# Fitting a nanobody to an HTH cro/C1-type domain

The surface this nanobody covers is a small hydrophobic patch on a helix, bordered by basic side chains and a cluster of glutamates. It belongs to an HTH cro/C1-type domain-containing protein. All structures and effects on binding described here are a prediction model's informed guesses, not measurements.

Target sequence: MAMKNSIRVQRAIKNITQAELASLVNVSRQTINTMESGKYIPSTVLSLKIAAIFGVSVEQVFELEEGD

Starting nanobody: QVQLVESGGGLVQPGGSLRLSCAASGFTSYEYSRTPLGWFRQAPGQGLEAVAAIGGSGRNTYYADSVKGRFTISRDNSKNTLYLQMNSLRAEDTAVYYCAADNPSGGGSLEEDFYWGQGTLVTVSS

Modelled complex:
Amino acid sequence: MAMKNSIRVQRAIKNITQAELASLVNVSRQTINTMESGKYIPSTVLSLKIAAIFGVSVEQVFELEEGD
Amino acid sequence: QVQLVESGGGLVQPGGSLRLSCAASGFTSYEYSRTPLGWFRQAPGQGLEAVAAIGGSGRNTYYADSVKGRFTISRDNSKNTLYLQMNSLRAEDTAVYYCAADNPSGGGSLEEDFYWGQGTLVTVSS
Repeated sequence: MAMKNSIRVQRAIKNITQAELASLVNVSRQTINTMESGKYIPSTVLSLKIAAIFGVSVEQVFELEEGD
Repeated sequence: QVQLVESGGGLVQPGGSLRLSCAASGFTSYEYSRTPLGWFRQAPGQGLEAVAAIGGSGRNTYYADSVKGRFTISRDNSKNTLYLQMNSLRAEDTAVYYCAADNPSGGGSLEEDFYWGQGTLVTVSS
């Protein structure tokens, strides 16, 4: 059970693919795909890099749930 | 099983207002409250454009630059409903507006990454 993320929404806003995002933050496309499905919780560093790519705060991409 | 149904589109004069609604079914209340949502639009002969987005809790929002200050996205998680309040409408806002919900089984393409409604037409014309 991983924290919720809006990566698909943010990619749609910026019109970038999983492969493009993966290249920009130096991970595999599979890592992005697994992260989007909630099966992989990124490190703090990776989370901040992803938010920077989207030009938003990390809290706009990743959201804690009450009870997490 | 997930279905999204938009309503509230129509014909309006420049400077007018409309409020779009999107009713979601096929979610539990818990699933809905965790699901990021958005409004997209497609003008004639144009590609799909993200208009506004909102996180599951409703606290985090995004707006395209072209609509900032005029449009407000909101959600009511007790009613499984998403809203878009559109004020100060312009001819350029003419489009089919689609409600979208994040699809955790998405395949990396826009069409597969979201559940989509059928769209509601907004026409802004004198």

Residues are numbered sequentially along each chain, not by an antibody scheme. The target's Val9, Ala12 and Ile13 form the hydrophobic patch, covered by binder Phe40, Ala50, Tyr62 and Phe114. Aspartates in CDR3 pair with the target's Arg8 and Arg11. CDR1 meets the target's Lys4, Ser6 and Glu65, and CDR2 meets its Glu59, Gln60 and Glu63.

Each trial alters the template, the best design so far, which is initially the starting nanobody.

## The charged rim and the loops around it

In which direction do Arg34→Lys in CDR1 and Asn60→Arg in CDR2 together push binding? Downward, by prediction. Lys34 keeps the salt bridge to target Glu65, but where arginine packed against target Lys4, it brings a like charge close. Arg60 preserves the hydrogen bond to the backbone of target Glu59. Repulsion between the lysines is a plausible cause, though the substitutions are not separated.

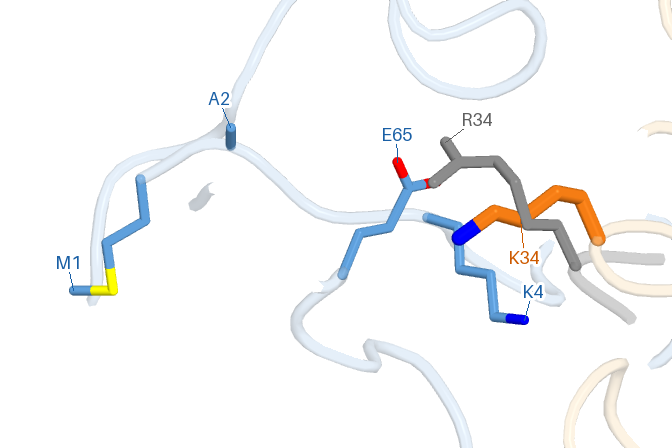
Arg34→Lys with target Met1, Ala2, Lys4 and Glu65, showing the old side chain in gray, the new in orange and target residues in blue. Throughout, dashed lines are the polar contacts of just the one model drawn; the discussion ignores those that don't recur across predictions.

Would Ser57→Arg in CDR2 disrupt binding? No, predicted binding looks undisturbed. A hydrogen bond to target Glu63 becomes a salt bridge with some packing, and binder Pro36 gains contact with target Lys4. The new ion pair may only just repay the cost of displacing water. The template keeps serine.

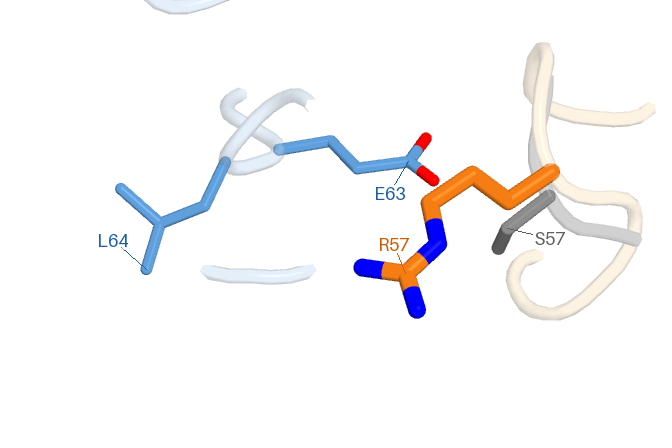
Ser57→Arg with target Glu63 and Leu64.

What happens to affinity when Gly55→Leu is introduced into CDR2? Computed affinity holds steady. Glycine only grazes target Glu63, whereas leucine rests against target Ser6 and Gln60, and binder Arg34 gains a backbone hydrogen bond with target Lys4. The added contact brings no clear benefit, so the template stands.

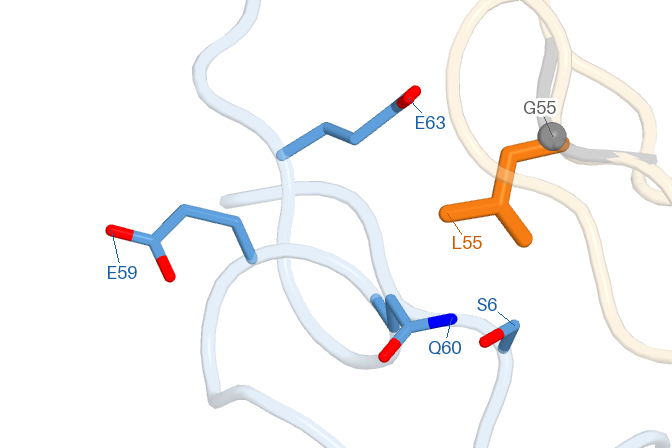
Gly55→Leu with target Ser6, Glu59, Gln60 and Glu63.

What does Arg34→Lys, paired with Asp102→Gly in CDR3, do to binding? It weakens modelled binding, and the nanobody can no longer be placed reliably on the target. Glycine cannot form Asp102's salt bridge to target Arg8 and may loosen the loop, but either substitution could be responsible.

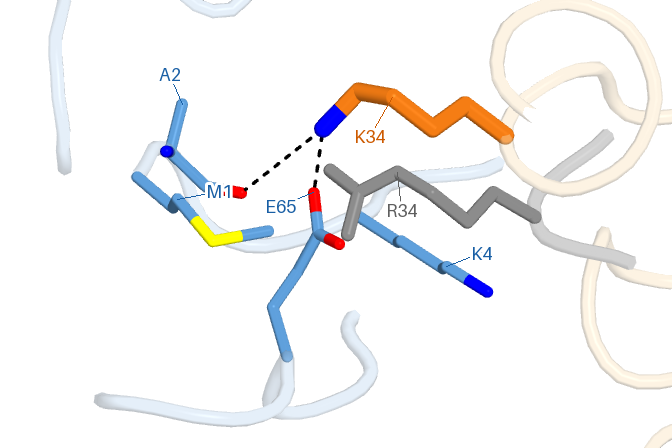
Arg34→Lys beside target Met1, Ala2, Lys4 and Glu65.

How is the effect of Ser29→Phe in CDR1 best characterised? As neutral: predicted binding is essentially unaltered. Neither side chain makes lasting contact with the target, so the aromatic ring apparently has nothing to bury itself against.

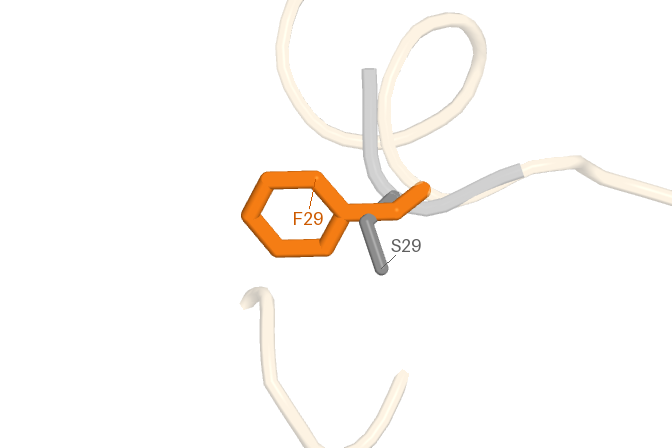
Ser29→Phe, with no target residue near enough to draw.

Which way do Arg34→Lys and Asn60→Gly together move binding? Downward in the model, which finds no dependable arrangement of the complex. Glycine lacks the side chain that lay against target Gln60. Every pair containing Lys34 has fared worse, which casts suspicion on lysine without isolating it.

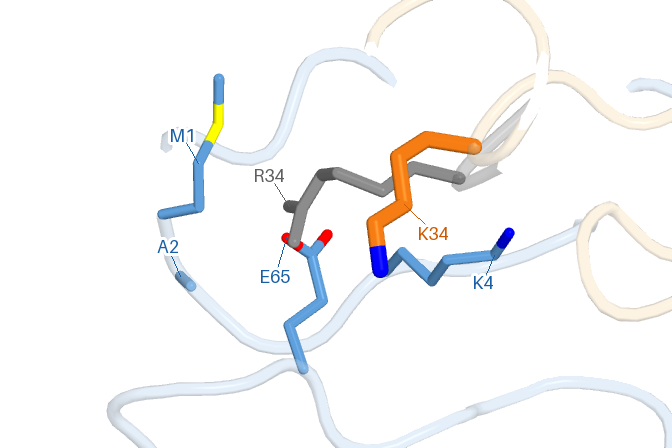
Arg34→Lys and the target's Met1, Ala2, Lys4 and Glu65.

Would Gly108→Gln in CDR3 disrupt binding? No, computed binding stays about the same. Glycine lies at the edge of contact with target Arg11 and Gln18, while glutamine reaches target Arg29. This peripheral contact seems to be worth little, and the starting nanobody remains the template.

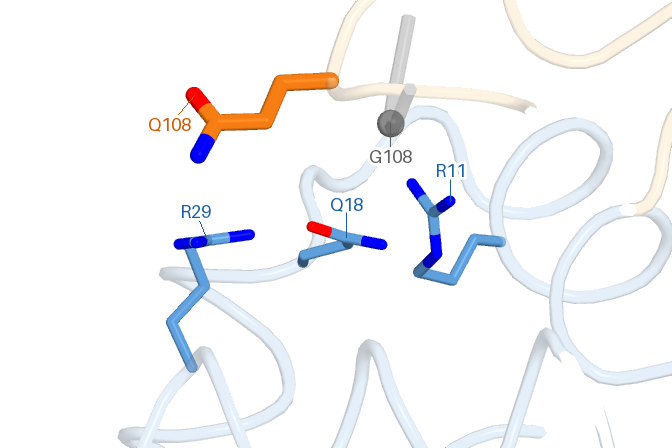
Gly108→Gln with target Arg11, Gln18 and Arg29.

## The target's first helix and the loop before it

What happens to affinity with Pro36→Asp in CDR1 and Gly55→Leu in CDR2? Predicted affinity rises sharply, and both substitutions enter the template. Proline simply lay against target Ser6. Aspartate hydrogen-bonds to that serine, forms a salt bridge with target Lys4 and touches target Val9.

Leu55 also meets target Ser6. Meanwhile, binder Arg34 loses its packing with target Lys4, and binder Asn60 its hydrogen bond to target Glu59. Since Leu55 alone was neutral, the gain probably comes from aspartate's match to this polar, positive site, though leucine may cooperate.

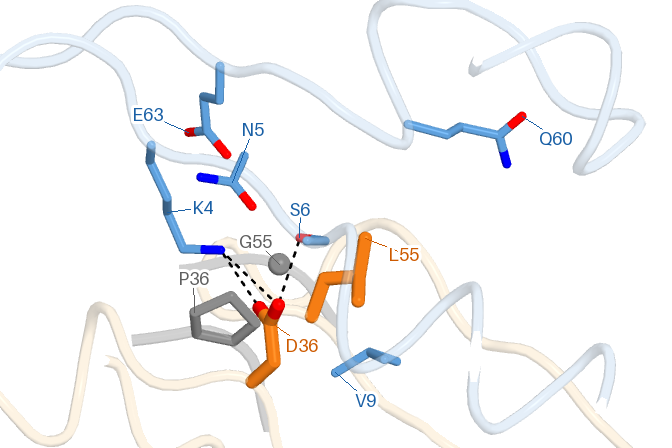
Pro36→Asp and Gly55→Leu with target Lys4, Asn5, Ser6, Val9, Gln60 and Glu63.

What do Leu55→His in CDR2 and Asp113→Trp in CDR3 do to binding? They greatly weaken it in the prediction, leaving no trustworthy model of the complex. Asp113 lay against target Arg8 and paired with target Arg11, despite the like charge of target Glu36 nearby. Tryptophan removes that pairing and adds bulk, a likely liability, although histidine may contribute.

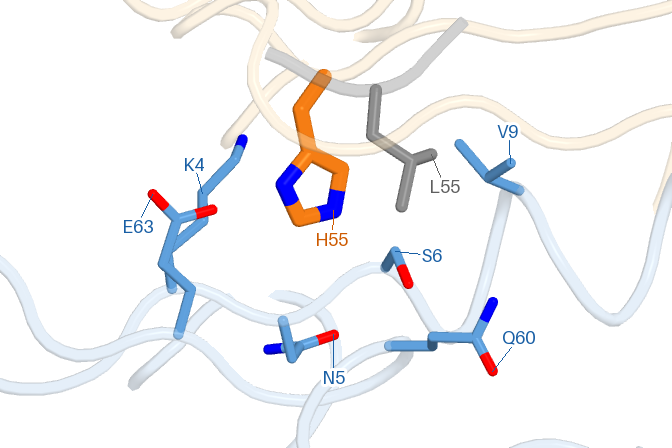
Leu55→His with target Lys4, Asn5, Ser6, Val9, Gln60 and Glu63.

What sort of effect does Leu110→Glu in CDR3 have? A neutral one: modelled binding hardly changes. Both residues merely brush target Ala12, so the position is probably exposed enough to accept a charge without profiting from it. Leucine stays.

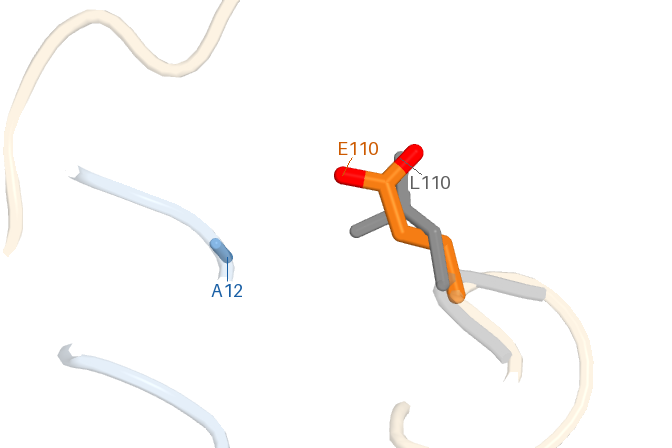
Leu110→Glu with target Ala12.

## The acidic cluster and the hydrophobic patch

In which direction does Asn60→Tyr in CDR2 push binding? Upward, by prediction, and Tyr60 joins the template. Asparagine was touching only target Gln60. Tyrosine lies against target Glu59 as well, and binder Leu55 now reaches target Gln60. A broad ring can cover the methylene groups of such long polar side chains, which may explain the gain.

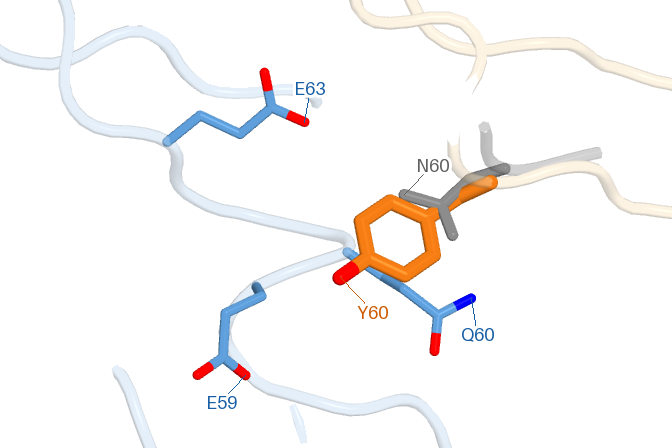
Asn60→Tyr with target Glu59, Gln60 and Glu63.

Would Arg34→Tyr in CDR1, together with Asn103→Glu in CDR3, disrupt binding? Yes, predicted binding suffers. Tyrosine gives up the salt bridge to target Glu65 and scarcely reaches that residue or target Lys4. Glu103 retains the backbone hydrogen bond with target Arg8, and binder Pro104 adds another. The lost ion pair is the likelier cause, but the new glutamate cannot be cleared.

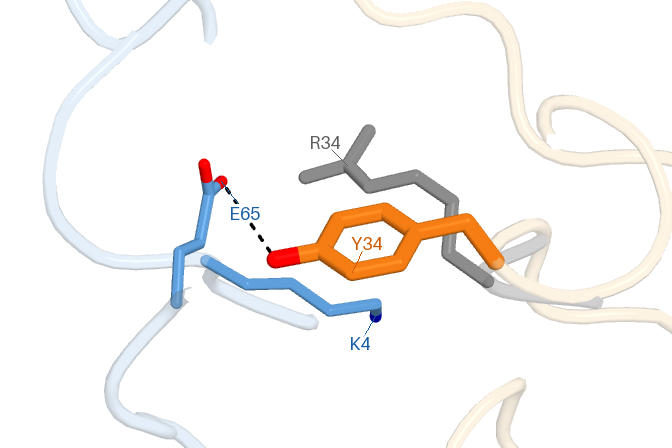
Arg34→Tyr with target Lys4 and Glu65.

What happens to affinity when Phe114→Ile is introduced into CDR3? Computed affinity falls. Phenylalanine spans target Arg8, Val9 and Ala12, while isoleucine reaches only Ala12. New packing between binder Asp102 and target Arg8 does not compensate. Hydrophobicity alone seems insufficient here without the ring's reach across the helix.

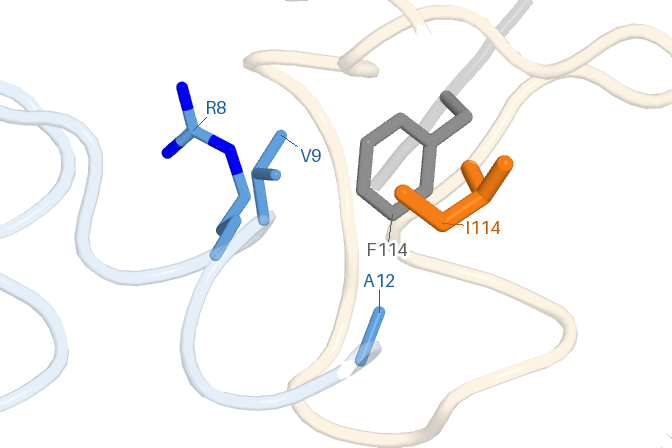
Phe114→Ile with target Arg8, Val9 and Ala12.

What does Ser57→Arg do to binding in the present template? It strengthens predicted binding and is carried forward. Serine's hydrogen bond to target Glu63 gives way to salt bridges with target Glu63 and Glu65, although binder Leu55 draws away from target Ser6 and Gln60. In the starting nanobody, the same arginine paired only with Glu63 and made no clear difference. The intervening substitutions may position it better within the acidic cluster.

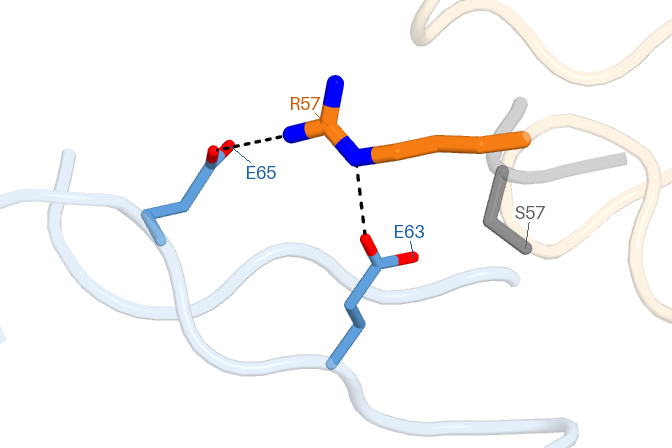
Ser57→Arg with target Glu63 and Glu65.

## Around the target's Lys4, Ser6 and Arg8

How is the effect of the reversal Asp36→Pro best described? As unfavourable: modelled binding suffers. Proline touches target Lys4 and Val9 but supplies neither the salt bridge to Lys4 nor the hydrogen bond to target Ser6. Binder Asp102 picks up Lys4 while losing contact with Val9. This single substitution shows that Asp36 contributes in its own right.

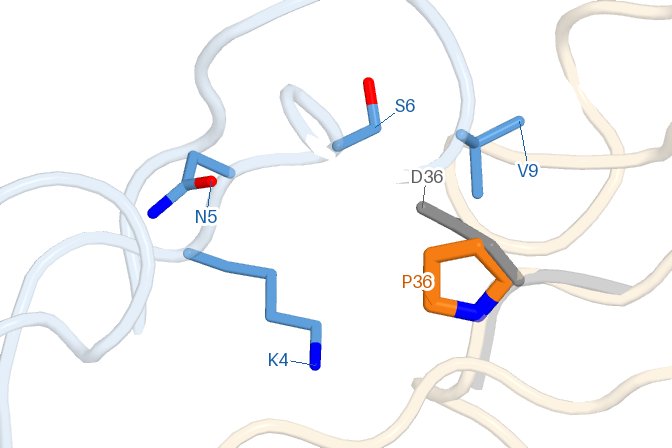
Asp36→Pro with target Lys4, Asn5, Ser6 and Val9.

Where does Tyr30→Glu in CDR1 push binding? Nowhere; the prediction stays put. Tyrosine only skims target Glu65, and glutamate makes no persistent contact. There is apparently little to lose, and the new charge can probably keep its distance from the target.

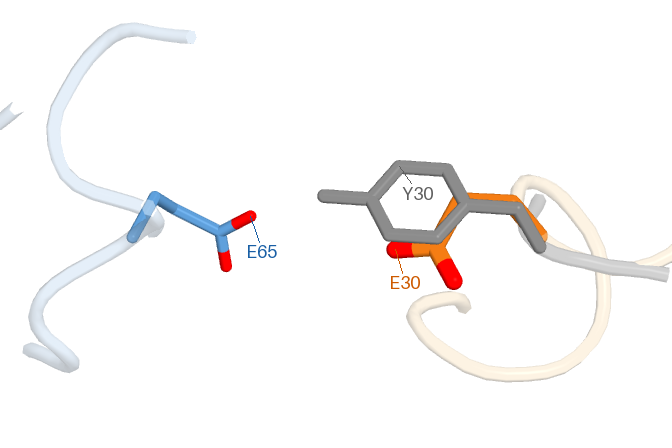
Tyr30→Glu with target Glu65.

Would Leu55→Asn in CDR2 disrupt binding? No, it looks undisturbed in the model. By now leucine sits only loosely near target Ser6, Gln10 and Gln60, and asparagine just grazes target Glu63. Binder Arg57 loses its salt bridge to target Glu65 at no evident cost, so that bridge alone is unlikely to explain arginine's benefit. The template keeps leucine.

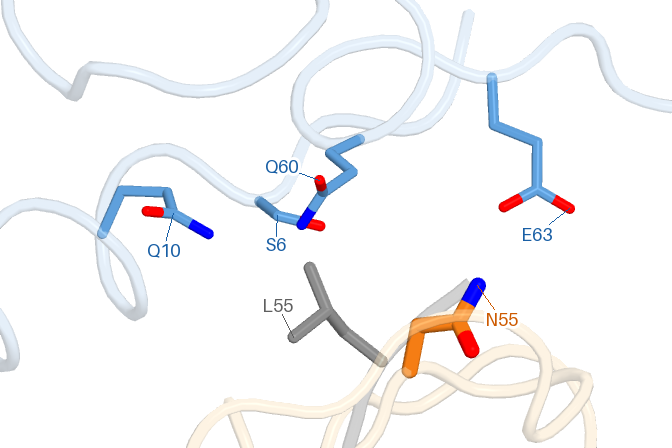
Leu55→Asn with target Ser6, Gln10, Gln60 and Glu63.

What happens to affinity when Asp102→Tyr enters CDR3? Predicted affinity falls steeply. Tyrosine lies against target Arg8 and Val9, but the salt bridge to Arg8 is gone, and binder Phe114 also loses contact with that arginine. Binder Gly106 gains a backbone hydrogen bond with it, and binder Leu110 settles against target Ala12, without rescuing the design. Arg8 appears to need a compact, negative partner here.

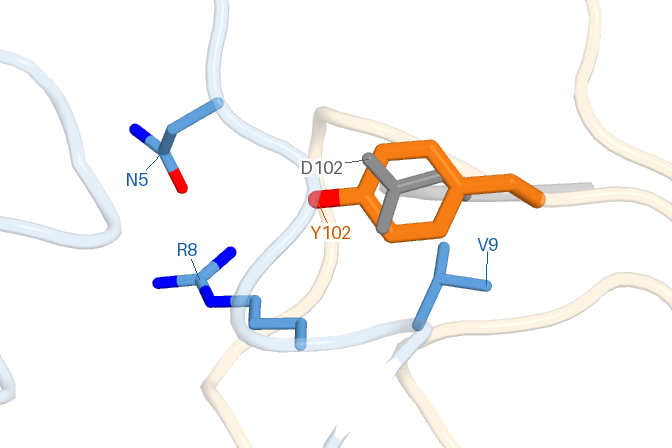
Asp102→Tyr with target Asn5, Arg8 and Val9.

What does Asp36→Leu in CDR1 do to binding? It severely weakens computed binding, and the nanobody's placement becomes uncertain. Leucine is branched much like aspartate but cannot pair with target Lys4 or hydrogen-bond to target Ser6. Together with the proline result, this suggests that nonpolar contact cannot replace the carboxylate.

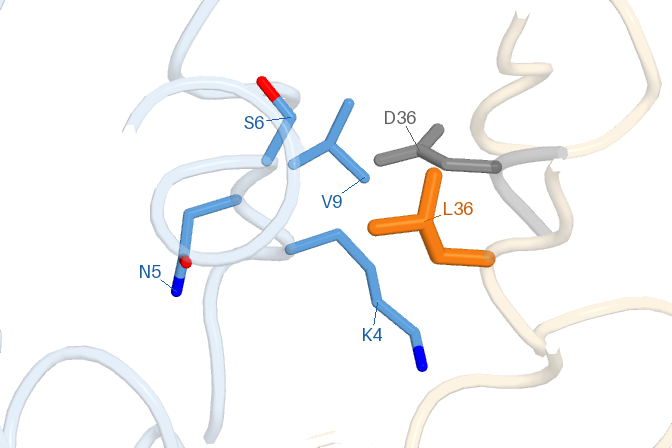
Asp36→Leu with target Lys4, Asn5, Ser6 and Val9.

## The whole interface

The best design carries Pro36→Asp, Gly55→Leu, Ser57→Arg and Asn60→Tyr. It is predicted to bind far better than the starting nanobody, with a confidently modelled interface.

Final sequence: QVQLVESGGGLVQPGGSLRLSCAASGFTSYEYSRTDLGWFRQAPGQGLEAVAAILGRGRYTYYADSVKGRFTISRDNSKNTLYLQMNSLRAEDTAVYYCAADNPSGGGSLEEDFYWGQGTLVTVSS

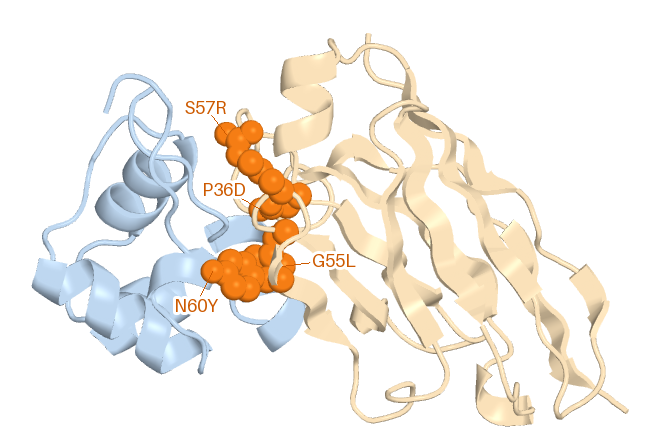
The final complex, with the target in pale blue, the binder in pale orange and side chains that differ from the start as orange spheres.

The predictions favour a binder that matches the charges around the target's hydrophobic patch. On the basic side, that means small acidic residues: Asp36 for target Lys4 and Ser6, and Asp102 for target Arg8. Asp113, paired with target Arg11, probably belongs with them, though it is never changed alone.

On the acidic side, the models favour binder arginines: Arg34 for target Glu65, Arg57 for Glu63 and Glu65, and the unchanged Arg59 for Glu63. Aromatic rings provide the packing, with binder Phe114 across target Arg8, Val9 and Ala12, and binder Tyr60 over target Glu59 and Gln60. Binder Phe40 and Tyr62, both untested, cover target Ala12 and Ile13.

Binder positions 29, 30, 55, 108 and 110 tolerate the single substitutions tried but gain little from them. The predictions argue against nonpolar or aromatic replacements for Asp36 and Asp102, against shrinking Phe114 and, less certainly, against replacing Arg34. Above all, they discourage trading a well-placed carboxylate for extra packing.